# Substitutions in a nanobody against bacterial 3-dehydroquinate dehydratase

Target, 3-dehydroquinate dehydratase: MKILVVNGPNLNLLGTREPEIYGTVSMEELKGMIAGRALQIGAEVEFFQSNQEGEIIDFIHRYRDADGMIINPAALTHTSFAIRDAISAVDMTAVEVHLSNIHSREEFRRISLIAPVCIGQISGFGIGSYFLGLEALVNHLGKGNTPGVGNV

Starting nanobody (VHH): EVQLVESGGGLVQPGGSLRLSCAASGRLGSNYIMAWFRQAPGQEREFVAGISQRFDLPLYADSVRGRFTNSRDNSKNTLYLQMNSLRAEDTAVYYCAAAGSLNLDWKFILRNADYWGQGTLVTVSS

Modelled complex:
């Protein structure tokens, strides 16, 4: 099972600033933690981070044969019809995640253009949002592949 | 009701090592996070290290990363903190906390912990 983990603008700086606000885990540490957890539950992960909308779109197109995707679009959550359309165009099974609770922010941050094309959204659990998202996605994909008779 | 009891504090020289234990009097649910916080005189409690039971994931504050290691013994309901290369700035009362939450943000854990221990004093002095 191959899962994409896609991170939008500025998430390359995770853990390098304001640790009291954003925590102490760097993006490199988070990638290692996600990869380790994915192996425990039978998934292989491909990571990508970019500050550029077009690079994220190209990555989704290139890896369209992946089984699913976890995406933290960062600020592009609220502005990117292009990423929304890319997910739909390749029929990607996606879970949207956020570190903070986006619904406790300014009104314009409460709307996700990405969520409507995802199977769900997980917001406000810090880095835990990624692990909850991974669990949800793998469970969803497993139900689609589980035979109804003789389930072992 | 669960009680948390810390032990293993004491006086140690700079560069030394110390191992703290936090024993829980009963089982905590799988959605619990166990964590260490510390408080120096005149300071607010700060996050040191934690571990998510659900995800089996260790977490560390930058100030202790590479020097401190947390671990659990599930058969004993005990959280450990191995502290190596101790420095004077590590002097504090160390508290064990447990929060029934999947939120790995340490500020959330601090504000919403269900159980706190009484603390154990660690003094790093020559």
């Amino acid at each position: 099972m191959k899962i994409l983990v896609v991170n939008g603008p500025n998430l390359n700086l995770l853990g390098t600033r304001e640790p009291e606000i954003y925590g102490t885990v760097s993006m490199e540490e988070l990638k290692g933690m996600i990869a380790g957890r994915a192996l425990q539950i039978g998934a292989e992960v491909e990571f990508f981070q970019s500050n550029q909308e077009g690079e994220i779109i190209d990555f989704i197109h290139r890896y369209r044969d992946a089984d699913g995707m976890i995406i933290n679009p960062a600020a592009l959550t609220h502005t990117s019809f292009a990423i929304r359309d890319a997910i739909s165009a390749v029929d990607m099974t996606a879970v949207e995640v956020h570190l903070s609770n986006i619904h406790s922010r300014e009104e314009f941050r409460r709307i996700s253009l990405i969520a409507p094309v995802c199977i769900g959204q997980i917001s406000g659990f810090g880095i835990g949002s990624y692990f909850l998202g991974l669990e949800a996605l793998v469970n969803h994909l497993g139900k689609g592949n589980t035979p109804g008779v003789g389930n072992v | 009701e669960v009680q948390l009891v810390e032990s293993g504090g004491g006086l140690v020289q700079p560069g030394g090592s110390l191992r703290l234990s936090c024993a829980a009097s009963g089982r905590l649910g799988s959605n619990y996070i166990m964590a260490w916080f510390r408080q120096a005189p005149g300071q607010e409690r700060e996050f040191v290290a934690g571990i998510s039971q659900r995800f089996d994931l260790p977490l560390y504050a930058d100030s202790v990363r590479g020097r401190f290691t947390n671990s659990r013994d599930n058969s004993k309901n005990t959280l450990y903190l191995q502290m190596n290369s101790l420095r004077a700035e590590d002097t504090a009362v160390y508290y064990c906390a447990a929060a029934g939450s999947l939120n790995l943000d340490w500020k959330f854990i601090l504000r919403n912990a269900d159980y706190w221990g009484q603390g154990t004093l660690v003094t790093v002095s020559s």

Numbering runs sequentially along each chain, not by an antibody scheme, and residues belong to the binder unless marked as the target's.

The target site combines a hydrophobic helical surface (Met33, Ile127, Phe131, Leu132), charged residues (Glu20, Glu29, Arg37, Glu135) and two loop segments (Gly23 to Val25, Phe125 to Gly126). The nanobody meets it mainly through its CDR2 and CDR3 loops. All structures and binding outcomes here come from computation, not measurement.

## Round 1: F55R

Phe55 in CDR2 rests against target Phe131 and Leu132. With arginine there, computed binding goes down sharply, and no reliable pose emerges. A charged side chain probably suits this oily patch poorly. The starting design remains the current lead.

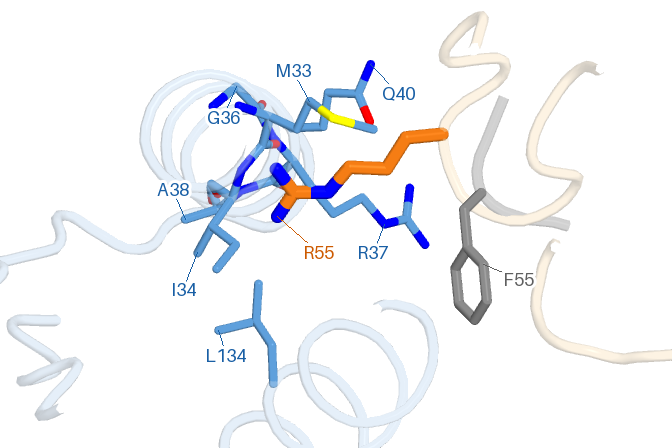
F55R laid onto the earlier pose near target Met33, Arg37 and Gln40, with the old side chain gray, the new orange and target residues blue. Each close-up shows one of several predicted models, with close polar atoms joined by dashes; the text counts only contacts that most of the models share.

## Round 2: N31D

Asn31 in CDR1 has no lasting contact with the target. Aspartate leaves computed binding about level. It finds no partner either, which likely explains the indifference, and Asn31 stays.

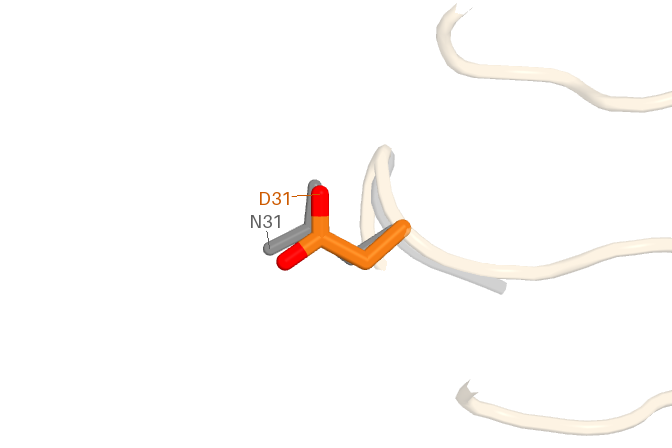
N31D, with no target residue near enough to draw.

## Round 3: F55W and L102F

Phe55 touches target Phe131 and Leu132, while Leu102 in CDR3 touches that same leucine. The pair outperforms the current lead in silico, and both substitutions carry forward.

Trp55 keeps the old contacts, reaches target Arg37 and hydrogen-bonds to target Glu135. Phe102 adds target Phe125, while framework Arg65 stops packing against target Glu29. Larger aromatics plausibly cover the surface better, though this round cannot divide the credit.

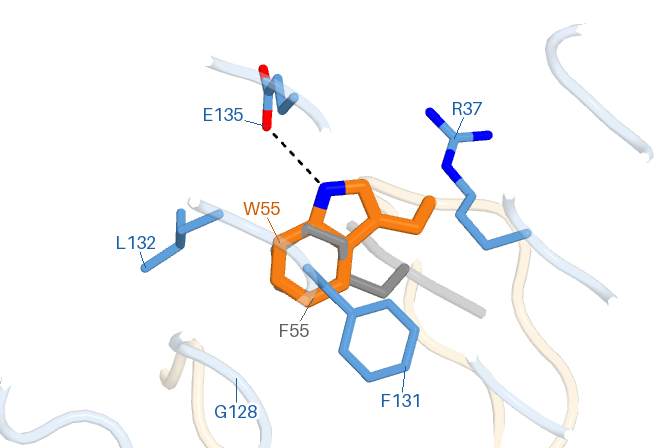
F55W among target Arg37, Phe131, Leu132 and Glu135.

## Round 4: L59S and R111L

Leu59 in CDR2 lies against target Met33, and Arg111 in CDR3 has no steady partner. There is no clear predicted gain or loss, so neither substitution is kept.

Ser59 only grazes target Met33, Leu111 stays unengaged, and Asp105 gains contact with target Thr24. The packing of Leu59 seems to matter little.

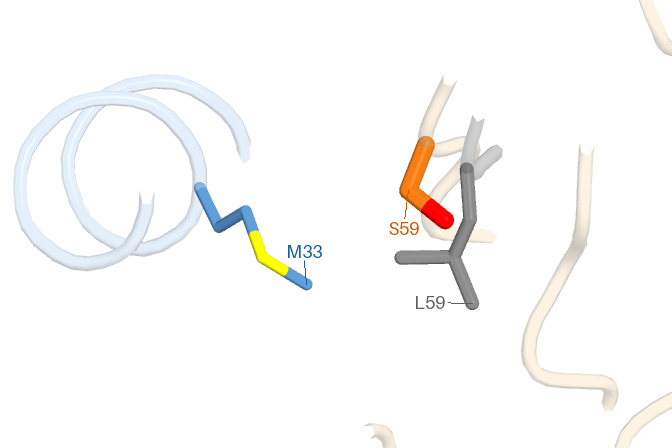
L59S beside target Met33.

## Round 5: K107I

Lys107 in CDR3 makes no persistent contact. The isoleucine variant is superior by the score and becomes the current lead.

Ile107 settles against target Thr24, as does Asp105, and Phe108 now meets target Glu20 and Gly23. A branched, nonpolar side chain may help seat this whole stretch on the target loop.

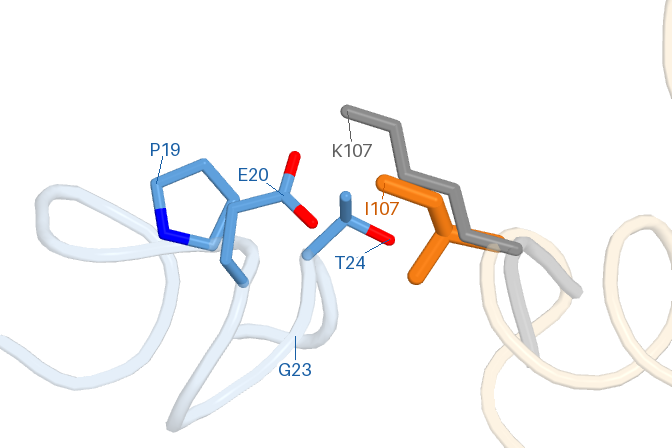
K107I near target Pro19, Glu20, Gly23 and Thr24.

## Round 6: L104S and F108D

In the current lead's CDR3, Leu104 contacts target Met33, Ile127 and Phe131, and Phe108 contacts target Glu20 and Gly23. Replacing both brings a large predicted loss, and the pair is dropped.

The variant cannot be placed with confidence. Serine probably gives up hydrophobic packing, and aspartate may repel target Glu20, but either could dominate.

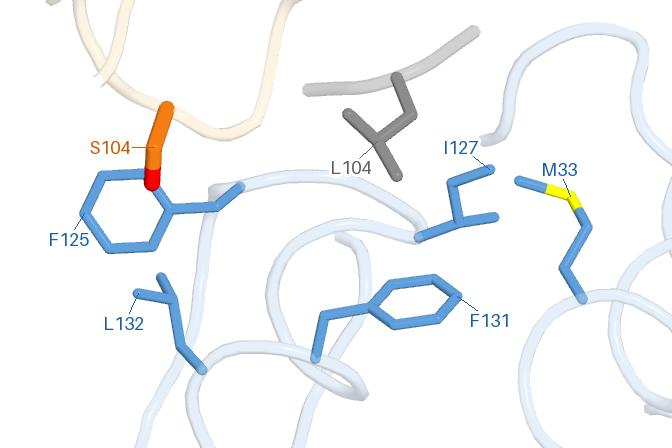
L104S overlaid on the earlier pose, among target Met33, Ile127 and Phe131.

## Round 7: F108Q

Phe108, lying against target Glu20 and Gly23, now changes alone. Glutamine underperforms in silico, so phenylalanine stays.

Gln108 holds no steady contact. Although Trp55 gains target Gly128, Leu104 loses target Met33, and Asp105 loses its packing with target Thr24 and its hydrogen bond to the target Val25 backbone. The ring seems to brace its CDR3 neighbours.

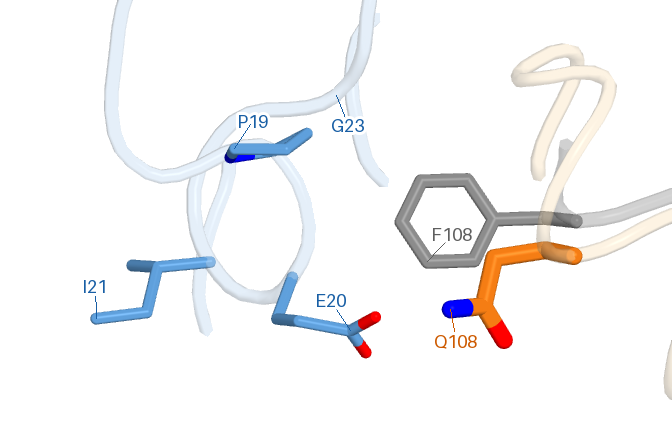
F108Q near target Pro19, Glu20, Ile21 and Gly23.

## Round 8: D105L

Asp105 nestles against target Gly23, Thr24 and Val25, hydrogen-bonding to the backbone of the last two and to the threonine side chain. Leucine is far inferior by the score and is discarded.

No dependable pose results. Backbone NH groups and hydroxyls are good partners for a carboxylate, and leucine presumably leaves them unsatisfied.

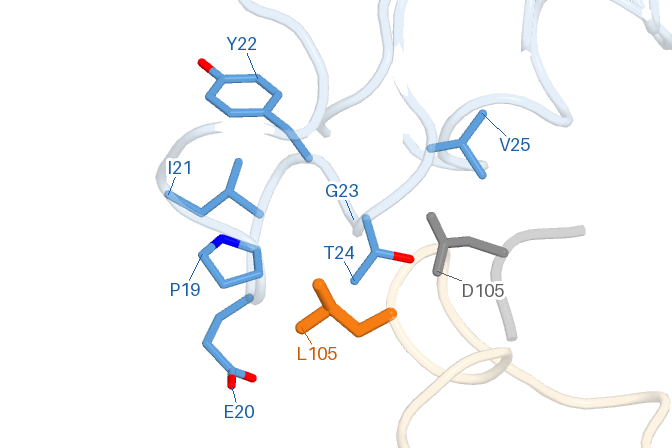
D105L laid onto the earlier pose, beside target Pro19 through Val25.

## Round 9: L57I and S101G

Leu57 in CDR2 touches target Met33 and Phe131, whereas Ser101 in CDR3 has no regular partner. Computed binding hardly moves, and the current lead stands.

Ile57 adds target Arg37, and Gly101 remains unengaged. Swapping leucine for its isomer probably buries a similar amount of surface.

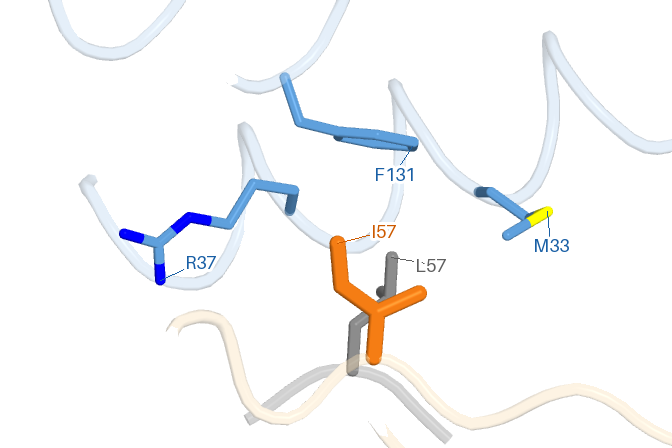
L57I against target Met33, Arg37 and Phe131.

## Round 10: S101G

Ser101, without a stable target contact, is now replaced alone. The variant roughly ties in silico and is not kept. Glycine makes no steady contact either, suggesting that the previous pair hid no opposing effects.

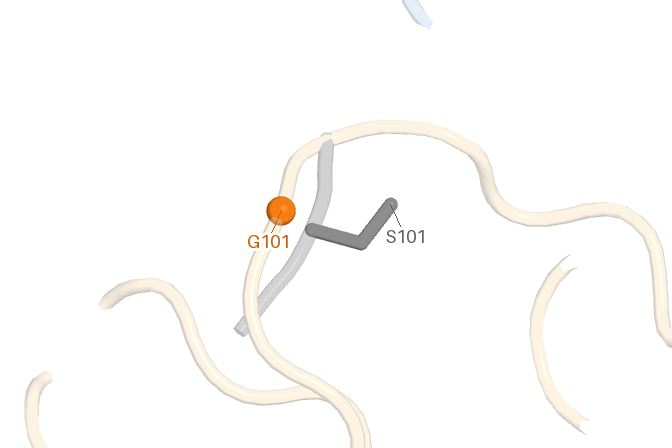
S101G, with no target residue within drawing range.

## Round 11: N103L

Asn103 in CDR3 leans on target Phe125. Computed binding goes down steeply with leucine, so asparagine remains.

Leu103 has no lasting target contact. Asparagine, which hydrogen-bonds to the target Gly124 backbone in the starting design, may support the shape of CDR3, but the contacts alone do not explain so large a drop.

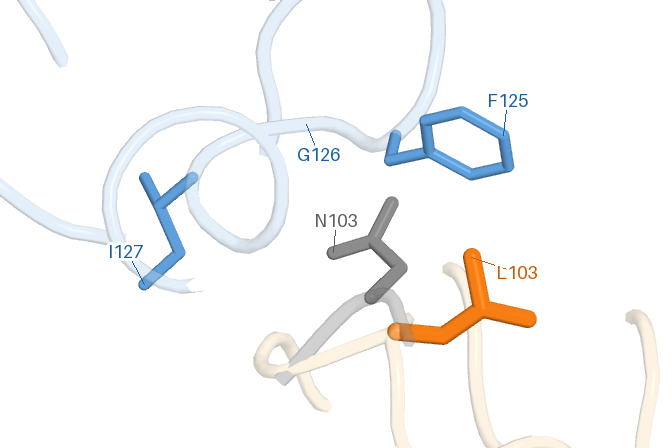
N103L near target Phe125, Gly126 and Ile127.

## Round 12: W55F

Trp55 covers target Arg37, Phe131 and Leu132 and hydrogen-bonds to target Glu135. Reverting to phenylalanine gives a predicted loss, and tryptophan is retained.

Phe55 keeps the two hydrophobic partners and makes a backbone hydrogen bond to target Arg37, but loses the packing on that arginine and the glutamate bond. This isolates a contribution from Trp55, probably through its broader ring and indole NH.

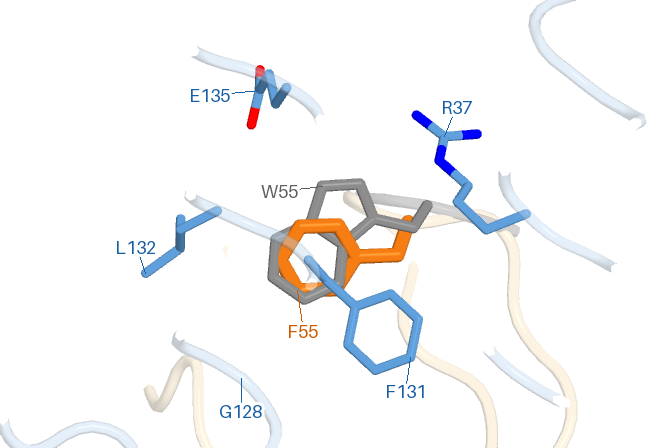
W55F among target Arg37, Phe131, Leu132 and Glu135.

## Round 13: L59I

Leu59 sits against target Met33. By the score, isoleucine is about equivalent, and it is not adopted.

Ile59 merely brushes the methionine, while Arg111 gains a hydrogen bond to the target Glu20 backbone. As with serine, loosening the contact at position 59 appears to cost little.

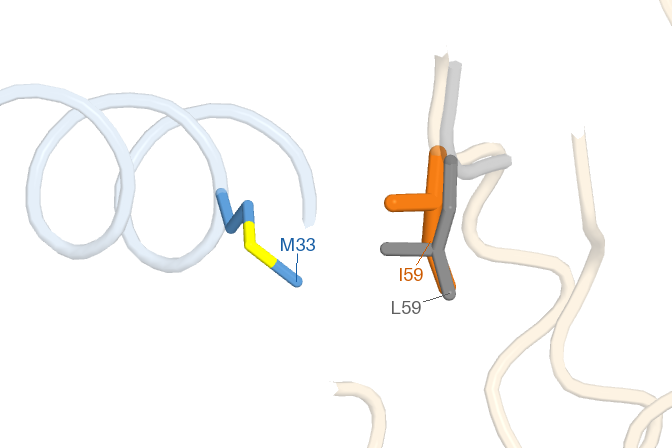
L59I beside target Met33.

## Round 14: L57F

Leu57 contacts target Met33 and Phe131. Computed binding goes up with phenylalanine, making this variant the current lead.

Phe57 keeps both partners and adds target Gly36 and Arg37. Isoleucine also reaches that arginine without a predicted gain, so the benefit may come from a flat ring filling the space over the helical glycine.

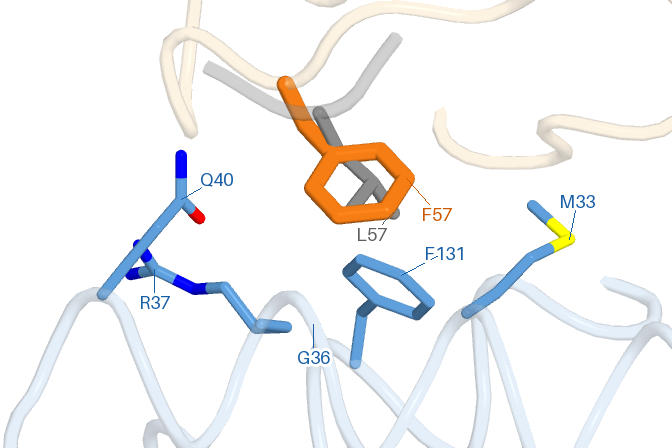
L57F among target Met33, Gly36, Arg37, Gln40 and Phe131.

## Round 15: D56N

Asp56 in CDR2 makes a backbone hydrogen bond to target Gln40. Predicted binding is essentially unchanged with asparagine, and aspartate stays. The bond persists, presumably because it does not depend on the side chain.

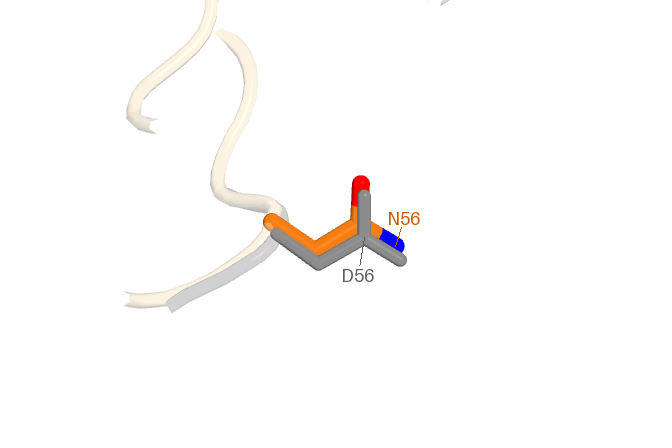
D56N, with no target residue close enough to show.

## The final design

The best design carries F55W, L57F, L102F and K107I. It far outperforms the start in silico, though its predicted interface is only moderately confident.

Final nanobody: EVQLVESGGGLVQPGGSLRLSCAASGRLGSNYIMAWFRQAPGQEREFVAGISQRWDFPLYADSVRGRFTNSRDNSKNTLYLQMNSLRAEDTAVYYCAAAGSFNLDWIFILRNADYWGQGTLVTVSS

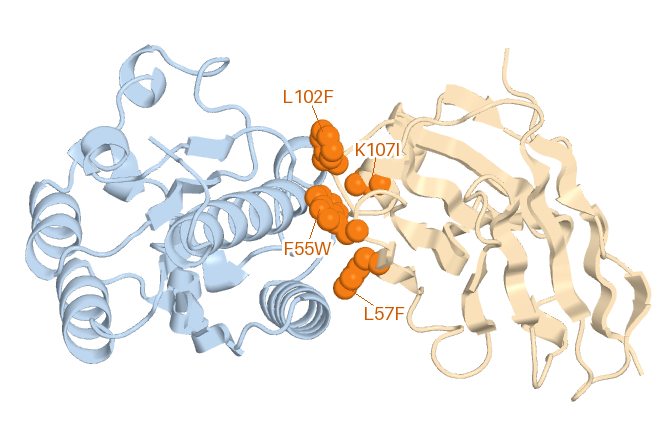
The final complex, with the target pale blue, the binder pale orange and side chains that differ from the start as orange spheres.

## What this target wants from a binder

On the target's helical surface, the predictions favor large aromatics: tryptophan at binder position 55, where it can also bond to target Glu135, and phenylalanine at 57. Phe102 and Leu104 extend the hydrophobic contact, though neither is tested alone, and Arg54 forms a salt bridge with the same glutamate.

Along the target loop around Thr24, they favor a hydrogen-bonding Asp105 supported by nonpolar Ile107 and aromatic Phe108. Beside target Phe125, they favor keeping Asn103.

The modelled losses argue against arginine at binder position 55, leucine at 103 or 105, and polar replacements at 108, alone or together with one at 104. The substitutions tried at 31, 56, 59, 101 and 111 make little predicted difference.